# Mutating a nanobody against a trimethylamine corrinoid protein domain

The target is the N-terminal domain of the B12-binding trimethylamine corrinoid protein from Methanosarcina barkeri. The site is a largely helical surface with an adjoining loop, where exposed hydrophobic side chains lie among acidic and polar ones.

Target sequence: MANKEEIIAKAKEAITDFDDELAEEVANEALAAGIDPVELIEKGFTAGMEEVGEKFGQGELFLPHVLAAAEAMNSGIKVITPEMEKRKSQTK

Starting nanobody (VHH): EVQLVESGGGLVQPGRSLTLSCAASGFTSSIFFVGWYRQAPGKQRELVAAILLSSKRYADSVKGRFTISRDNAKNSIYLQMNSLRPEDTALYYCAAIELLSLSFYWGQGTQVTVSS

Predicted complex (target, then binder):
Amino acid sequence: MANKEEIIAKAKEAITDFDDELAEEVANEALAAGIDPVELIEKGFTAGMEEVGEKFGQGELFLPHVLAAAEAMNSGIKVITPEMEKRKSQTK
Amino acid sequence: EVQLVESGGGLVQPGRSLTLSCAASGFTSSIFFVGWYRQAPGKQRELVAAILLSSKRYADSVKGRFTISRDNAKNSIYLQMNSLRPEDTALYYCAAIELLSLSFYWGQGTQVTVSS
């Protein structure tokens, strides 16, 4: 059973592994679990991108890896953006 | 209408310093990558320095001499170039990648010439 910490850790992993399918899966899990989309982005996806950035800065990764990580992040964001817009439009 | 506008290039003697500036405007989402590239005559464009979120990277040839920095409040990127050498002579470009679009943007370039 996935809890909030496990879901956020998977979001981070999806970015560091350049795994756009996992990014989509974890975004759906986060929505189902009621996790704040901002928290998922900041503590999950962005934290993963920071790790990619550290390896890039050390010369272990290169720009293509950075772009692949960003594509995975955008795949997860695409899942949560429509739900965030629905929530905003539910109120007057 | 995304614009990257470089400034600060010029002719300098070896051993001197220059600061390049890049003013960014027109972006609609976060800029997660900023960098300076250079292209010498007859050579491919190469990365000089970059900031990816919190991490910086430098080409080996400029480590210890060049410093990249960013001022998010001013949407500006800087390259401090110290101990300049003739081989640093090149056209220097500011570059940025917007997060959501993953679009790669370039400035027009500013010329740095290091010669006696």

All structures and binding effects described here are computed, and none has been measured. Residues are numbered sequentially along each chain, without an antibody numbering scheme.

The site runs from target Thr46 to Ile77. The binder's CDR2 covers the stretch from target Met49 to Phe62, CDR1 lies over Phe56, Leu63, Val66 and Ala70, and CDR3 reaches from Leu63 to Ile77. Each step mutates the working design, the best binder so far, so a mutated residue is always the binder's.

Step 1. Leu52Ala + Ser54Lys + Leu102Asn alters two loops. Leu52 rests against target Gly53, Phe56 and Val66, Ser54 hydrogen-bonds to target Glu50, and Leu102 touches target Ala70 and Glu71. The combination is predicted to be neutral and is not kept. Ala52 reaches only Phe56, while Lys54 forms a salt bridge with Glu50 and Asn102 hydrogen-bonds to the backbone of target Leu67. The new polar contacts may offset the lost packing.

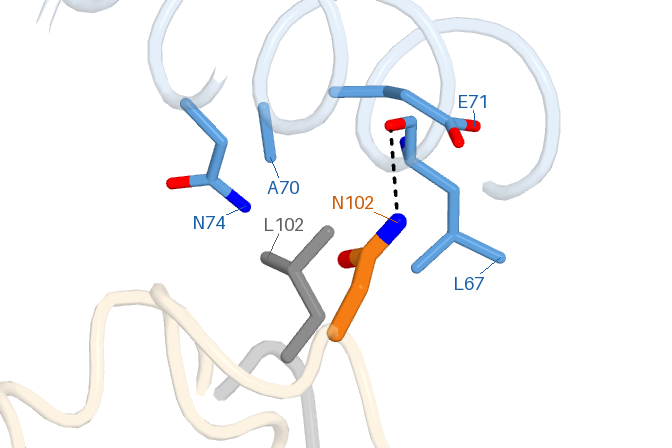
Leu102Asn is shown with the old side chain in gray, the new one in orange, and target Leu67, Ala70, Glu71 and Asn74 in blue. Only one of the repeated predictions is pictured each time, with dashes for its possible hydrogen bonds; the description keeps to bonds found in a majority of the models.

Step 2. Leu53His + Lys56Asn replaces a leucine lying against target Met49 and Glu50 and a lysine that only grazes target Gly57. The pair underperforms in silico. No reliable bound structure emerges, but the more polar histidine may be a poor partner for Met49.

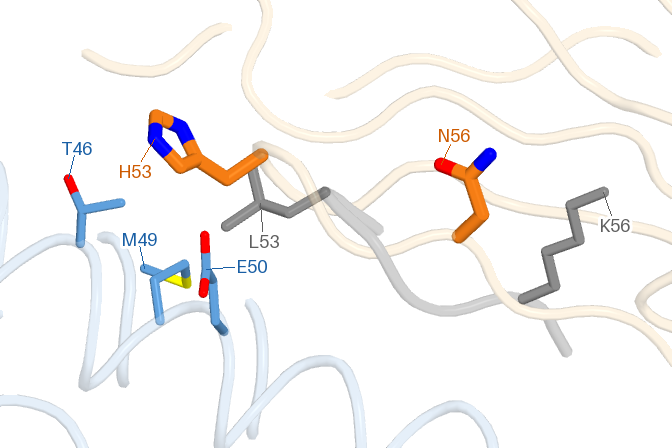
Leu53His + Lys56Asn is shown with target Thr46, Met49 and Glu50.

Step 3. In Phe32Met + Leu53Asn, the original phenylalanine covers target Val66 and Ala70, and the leucine meets target Met49 and Glu50. These mutations are predicted to weaken binding. The complex cannot be modelled with confidence, though a short, polar asparagine plausibly gives up hydrophobic contact.

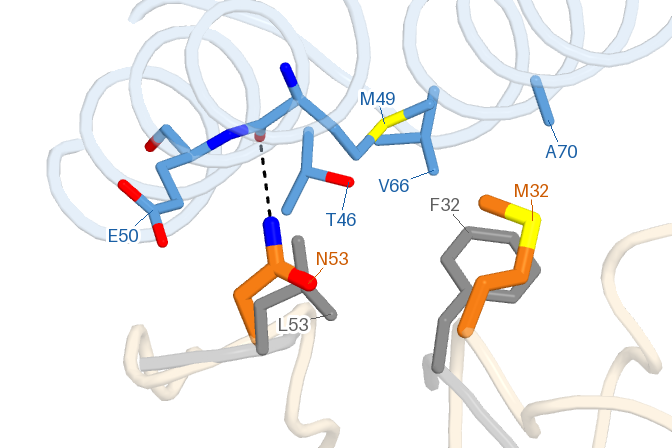
Phe32Met + Leu53Asn appears beside target Met49, Glu50, Val66 and Ala70.

Step 4. Phe32Pro + Leu52Ala + Lys56Thr changes both residues that touch target Val66, along with the lysine near target Gly57. The result is predicted to be strongly deleterious, and the binder's placement becomes uncertain. Since Leu52Ala is tolerated in step 1, suspicion falls on proline, which may distort CDR1, or on shrinking both hydrophobic side chains together.

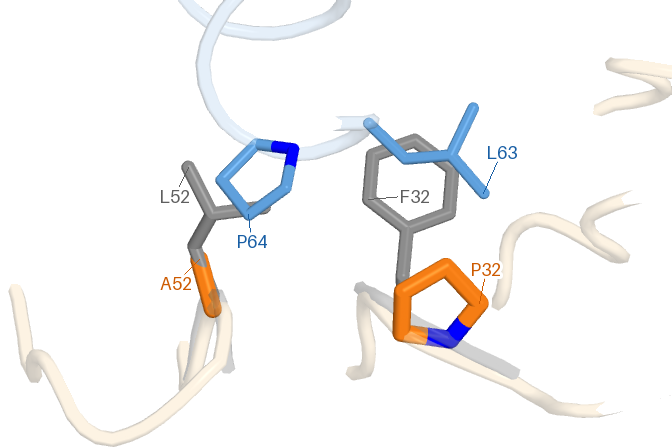
Phe32Pro + Leu52Ala is shown near target Leu63 and Pro64, with the old binder laid onto the new pose.

Step 5. Phe33Trp + Arg57Tyr + Leu100Trp spans all three CDRs. Phe33 contacts target Phe56 and Leu63, Arg57 hydrogen-bonds to the target backbone at Phe56 and Leu61, and Leu100 meets target Asn74 and Ile77. The variant performs about the same in silico and is set aside. Both tryptophans preserve the earlier contacts, while Tyr57 stays against target Phe56 and Gly57 without the hydrogen bonds. Added hydrophobic contact may compensate for that loss.

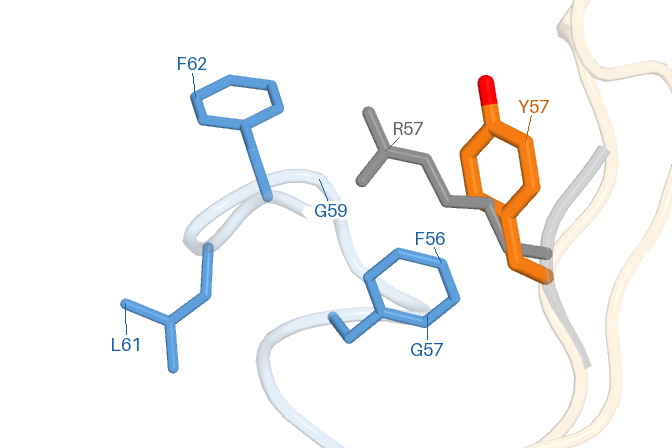
Arg57Tyr is shown with target Phe56, Gly57, Leu61 and Phe62.

Step 6. Leu53Gly + Ser54Lys + Lys56Thr replaces the CDR2 residues facing target Met49, Glu50 and, marginally, Gly57. Binding is predicted to weaken. The new contacts are uncertain, but glycine leaves no side chain to cover Met49 and may loosen the loop.

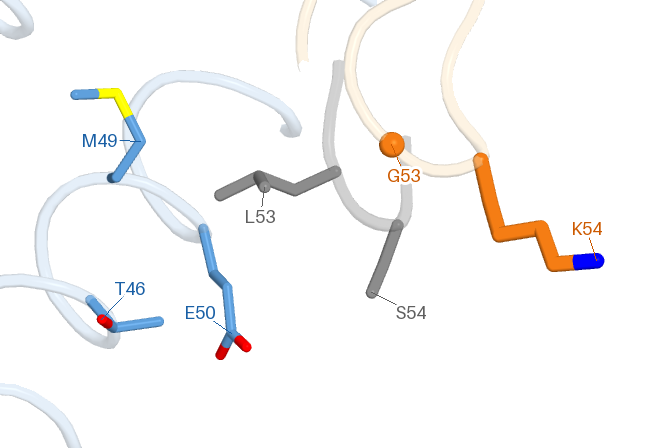
Leu53Gly + Ser54Lys appears with target Thr46, Met49 and Glu50.

Step 7. The next set is Leu53Tyr + Ser55Thr + Leu100Thr. Leu53 adjoins target Met49 and Glu50, Ser55 hydrogen-bonds to the target backbone at Gly53 and Glu54, and Leu100 touches target Asn74 and Ile77. This variant underperforms in silico and has no dependable bound model. A tyrosine ring or a branched Thr55 might crowd the helix, although no mutation is isolated.

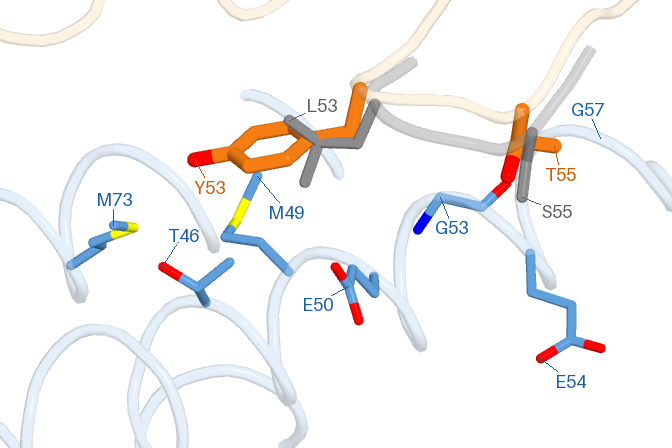
Leu53Tyr + Ser55Thr is shown near target Met49, Glu50, Gly53 and Glu54.

Step 8. Phe32Leu + Leu53Phe + Ser55Thr alters the same two CDR2 residues and the ring over target Val66 and Ala70. It is predicted to be deleterious, with the binding geometry again unresolved. Phenylalanine keeps position 53 hydrophobic, so its shape, or the recurring Thr55, may be the difficulty.

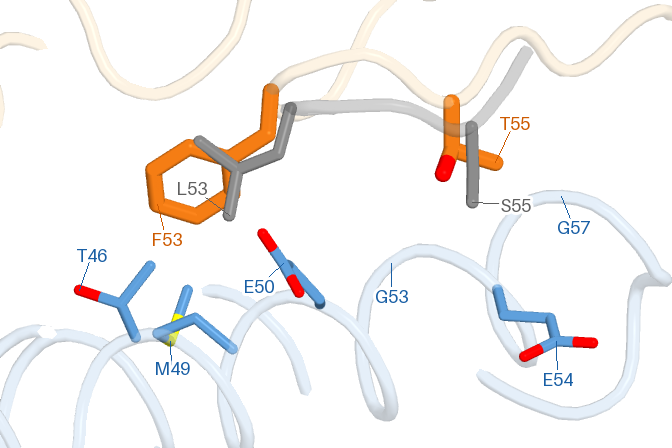
Leu53Phe + Ser55Thr appears beside target Met49, Glu50, Gly53 and Glu54.

Step 9. Leu53Arg + Ser54Arg + Arg57Ala changes the partners of target Met49 and Glu50, plus the arginine lying along target Phe56, Gly57, Leu61 and Phe62. Together they are predicted to weaken binding. Arg53 still touches Met49 and Arg54 forms a salt bridge with Glu50, but Ala57 loses the backbone hydrogen bonds and the Phe62 contact. The charge pair apparently cannot repay the losses.

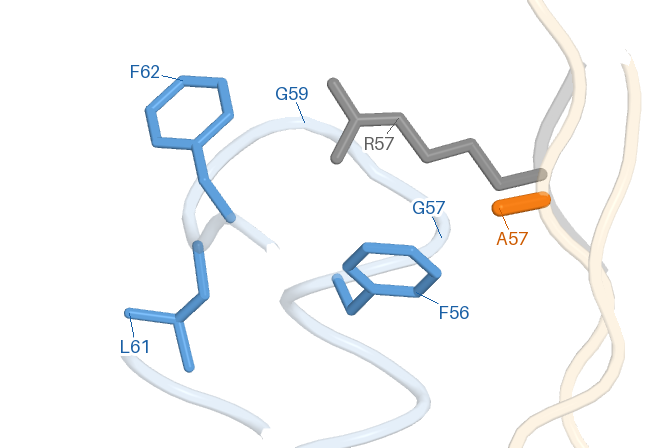
Arg57Ala is shown with target Phe56, Gly57, Leu61 and Phe62.

Step 10. Arg57Lys + Ile97Leu exchanges the arginine bonded to the target backbone and an isoleucine at the fringe of target Leu63 and Leu67. The pair underperforms in silico, and its contacts cannot be assigned reliably. Lysine keeps the charge but lacks arginine's flat group of hydrogen-bond donors, which may matter here. Leu97 could also contribute.

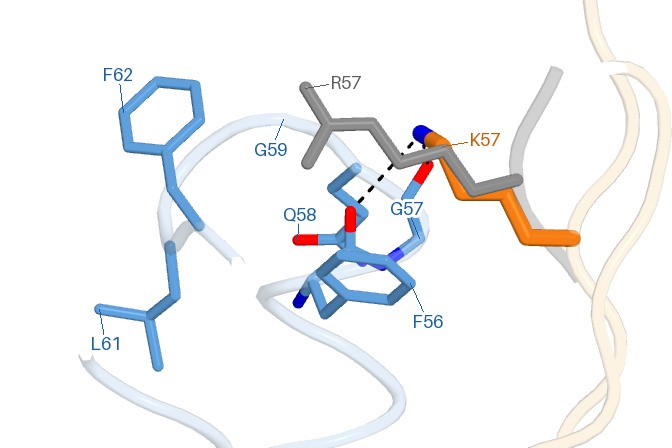
Arg57Lys appears with target Phe56, Gly57, Gln58, Leu61 and Phe62.

Step 11. Leu53Met changes only the side chain against target Met49 and Glu50. It is predicted to strengthen binding and enters the working design. Met53 retains both contacts, while binder Phe32 now reaches target Met49 and binder Leu52 reaches target Val52. The flexible, unbranched chain probably lets its neighbours settle closer to the helix.

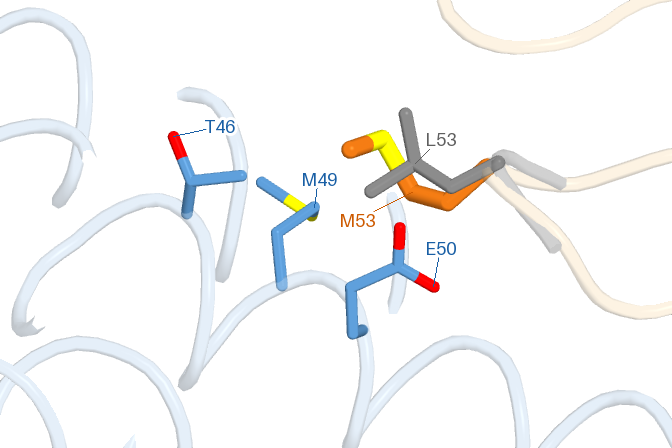
Leu53Met is shown with target Thr46, Met49 and Glu50.

Step 12. Ser54Lys replaces the serine that hydrogen-bonds to target Glu50 through both backbone and side chain. Alone, it is predicted to be deleterious. A salt bridge to Glu50 replaces those bonds, and binder Phe32 loses target Met49. An exposed, mobile charge pair seems worth less than serine's close hydrogen bonds, a cost that the other mutations in step 1 may mask.

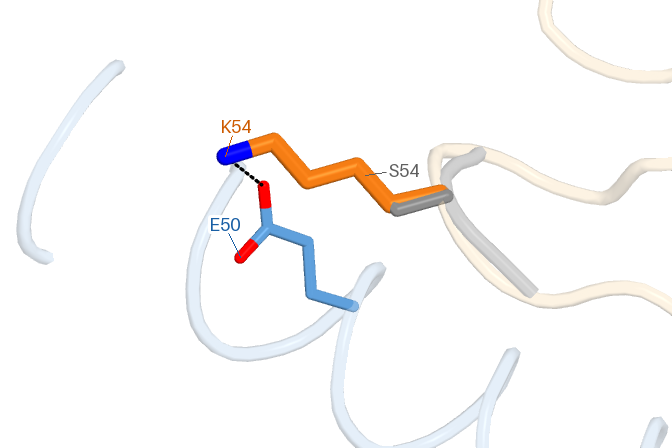
Ser54Lys appears beside target Glu50.

Step 13. Phe33Asp replaces the ring that contacts target Phe56 and Leu63. Binding is predicted to weaken greatly, and no trustworthy complex is obtained. Burying a carboxylate against these hydrophobic residues is probably costly, whereas the aromatic tryptophan in step 5 is accommodated.

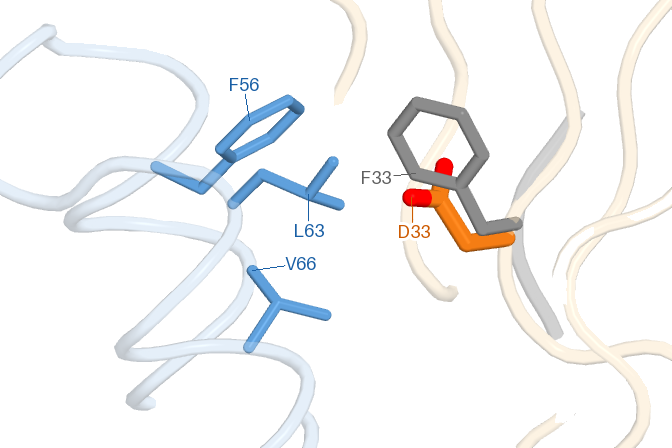
Phe33Asp is shown with target Phe56, Leu63 and Val66.

Step 14. Met53His exchanges the methionine lying on target Met49 and Glu50. The mutant underperforms the working design in silico. His53 keeps only the Met49 contact, and binder Ser54 loses its hydrogen bonds to Glu50. A rigid ring may displace this part of CDR2, which would also fit steps 2, 7 and 8.

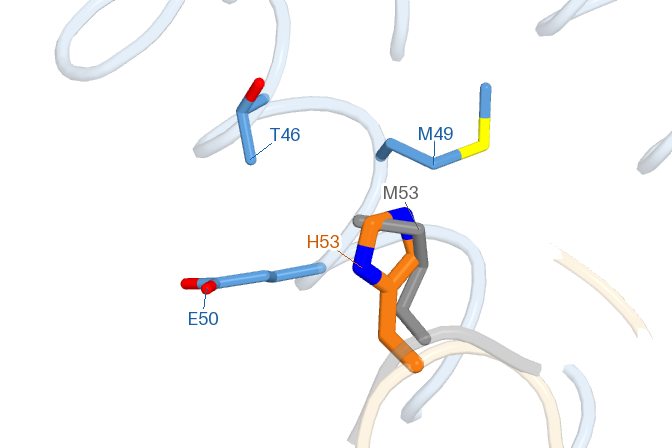
Met53His appears with target Thr46, Met49 and Glu50.

Step 15. Thr28Ile + Leu52Val + Leu100Phe changes one residue in each CDR. Thr28 has no persistent target contact, Leu52 sits among target Val52, Gly53, Phe56 and Val66, and the Leu100 backbone hydrogen-bonds to target Asn74. The variant outperforms the working design by a wide margin in silico and replaces it. Binder Val52 keeps all its partners except target Val52, Phe100 retains the hydrogen bond and touches target Ile77, and binder Leu99 gains packing against target Ala70 and Asn74. CDR3 may be better seated, but credit cannot be divided. Ile28 makes no steady contact, and these modest changes do not fully explain the size of the gain.

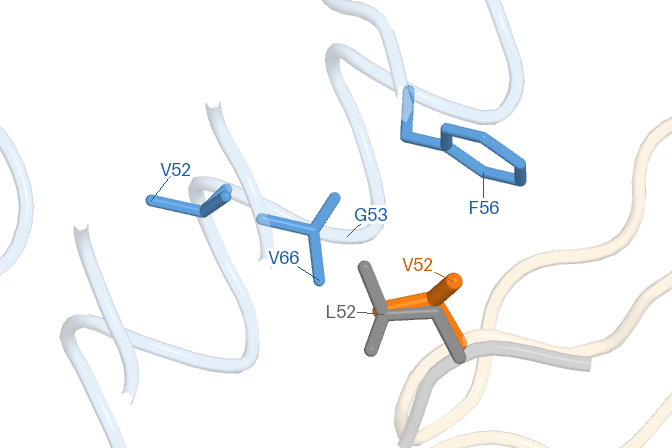
Binder Leu52Val is shown with target Val52, Gly53, Phe56 and Val66.

Step 16. Phe32Leu + Leu99Phe replaces a phenylalanine touching target Met49, Val66 and Ala70 and a leucine touching target Ala70, Met73 and Asn74. The pair is predicted to be slightly beneficial and is carried forward. Leu32 gives up Met49, while Phe99 keeps the same partners and the backbone hydrogen bond to Asn74. Binder Ile97 gains target Leu63 as binder Phe100 loses target Ile77. The larger ring may cover the helix better, though neither mutation is tested alone.

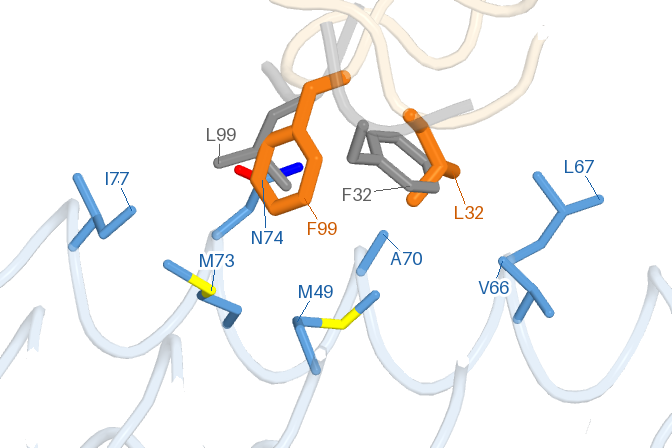
Phe32Leu + Leu99Phe appears with target Met49, Val66, Ala70, Met73 and Asn74.

Step 17. Lys56Thr changes the lysine that skims target Gly57. It is predicted to be neutral and is not adopted. Threonine makes equally little contact, which suggests that the losses in steps 4 and 6 come from the accompanying mutations.

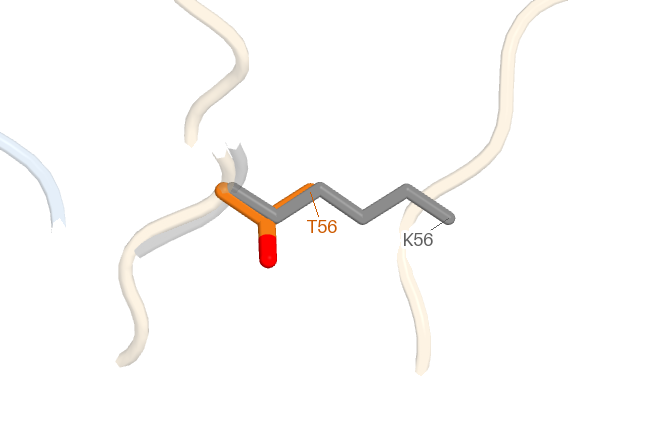
Lys56Thr is shown with no target residue close enough to be drawn.

The best design is that of step 16, carrying Thr28Ile + Phe32Leu + Leu52Val + Leu53Met + Leu99Phe + Leu100Phe. It far outperforms the starting nanobody in silico, and its interface is modelled with confidence.

Final sequence: EVQLVESGGGLVQPGRSLTLSCAASGFISSILFVGWYRQAPGKQRELVAAIVMSSKRYADSVKGRFTISRDNAKNSIYLQMNSLRPEDTALYYCAAIEFFSLSFYWGQGTQVTVSS

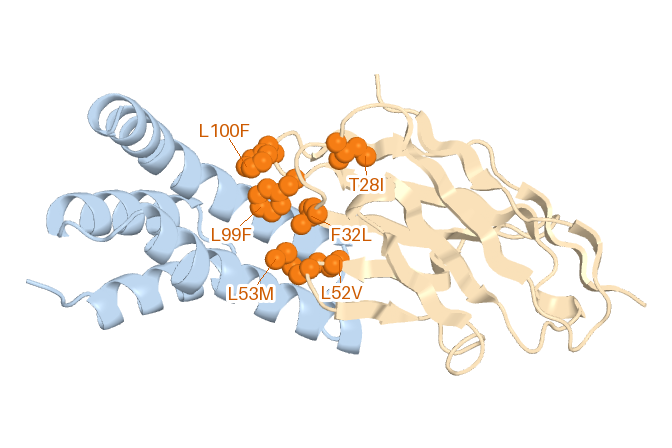
The final complex is shown with the target in pale blue, the binder in pale orange and the side chains that differ from the start as orange spheres.

Against this target, the predictions favor a hydrophobic binding face edged by close hydrogen bonds. Binder Leu32, Phe33, Ala50, Val52, Ile97 and Phe104 cover the patch formed by target Phe56, Leu63, Val66, Leu67 and Ala70, with an aromatic side chain suiting position 33. Flexible methionine is the preferred residue at binder position 53, beside target Met49. In CDR3, phenylalanines at 99 and 100 hold target Asn74 through their backbones, although they, like Ile28, Leu32 and Val52, are supported only in combination.

At the polar edge, the predictions favor keeping binder Ser54 against target Glu50, small Ser55 against the helix backbone, and Arg57 against the backbone of target Phe56 and Leu61. Binder position 56 appears to matter little. They disfavor aspartate at binder position 33, histidine at 53 and lysine at 54, even though that lysine forms a salt bridge. On the weaker evidence of combined mutations, they also argue against proline at 32, other rings, glycine or polar residues at 53, threonine at 55, and alanine or lysine at 57.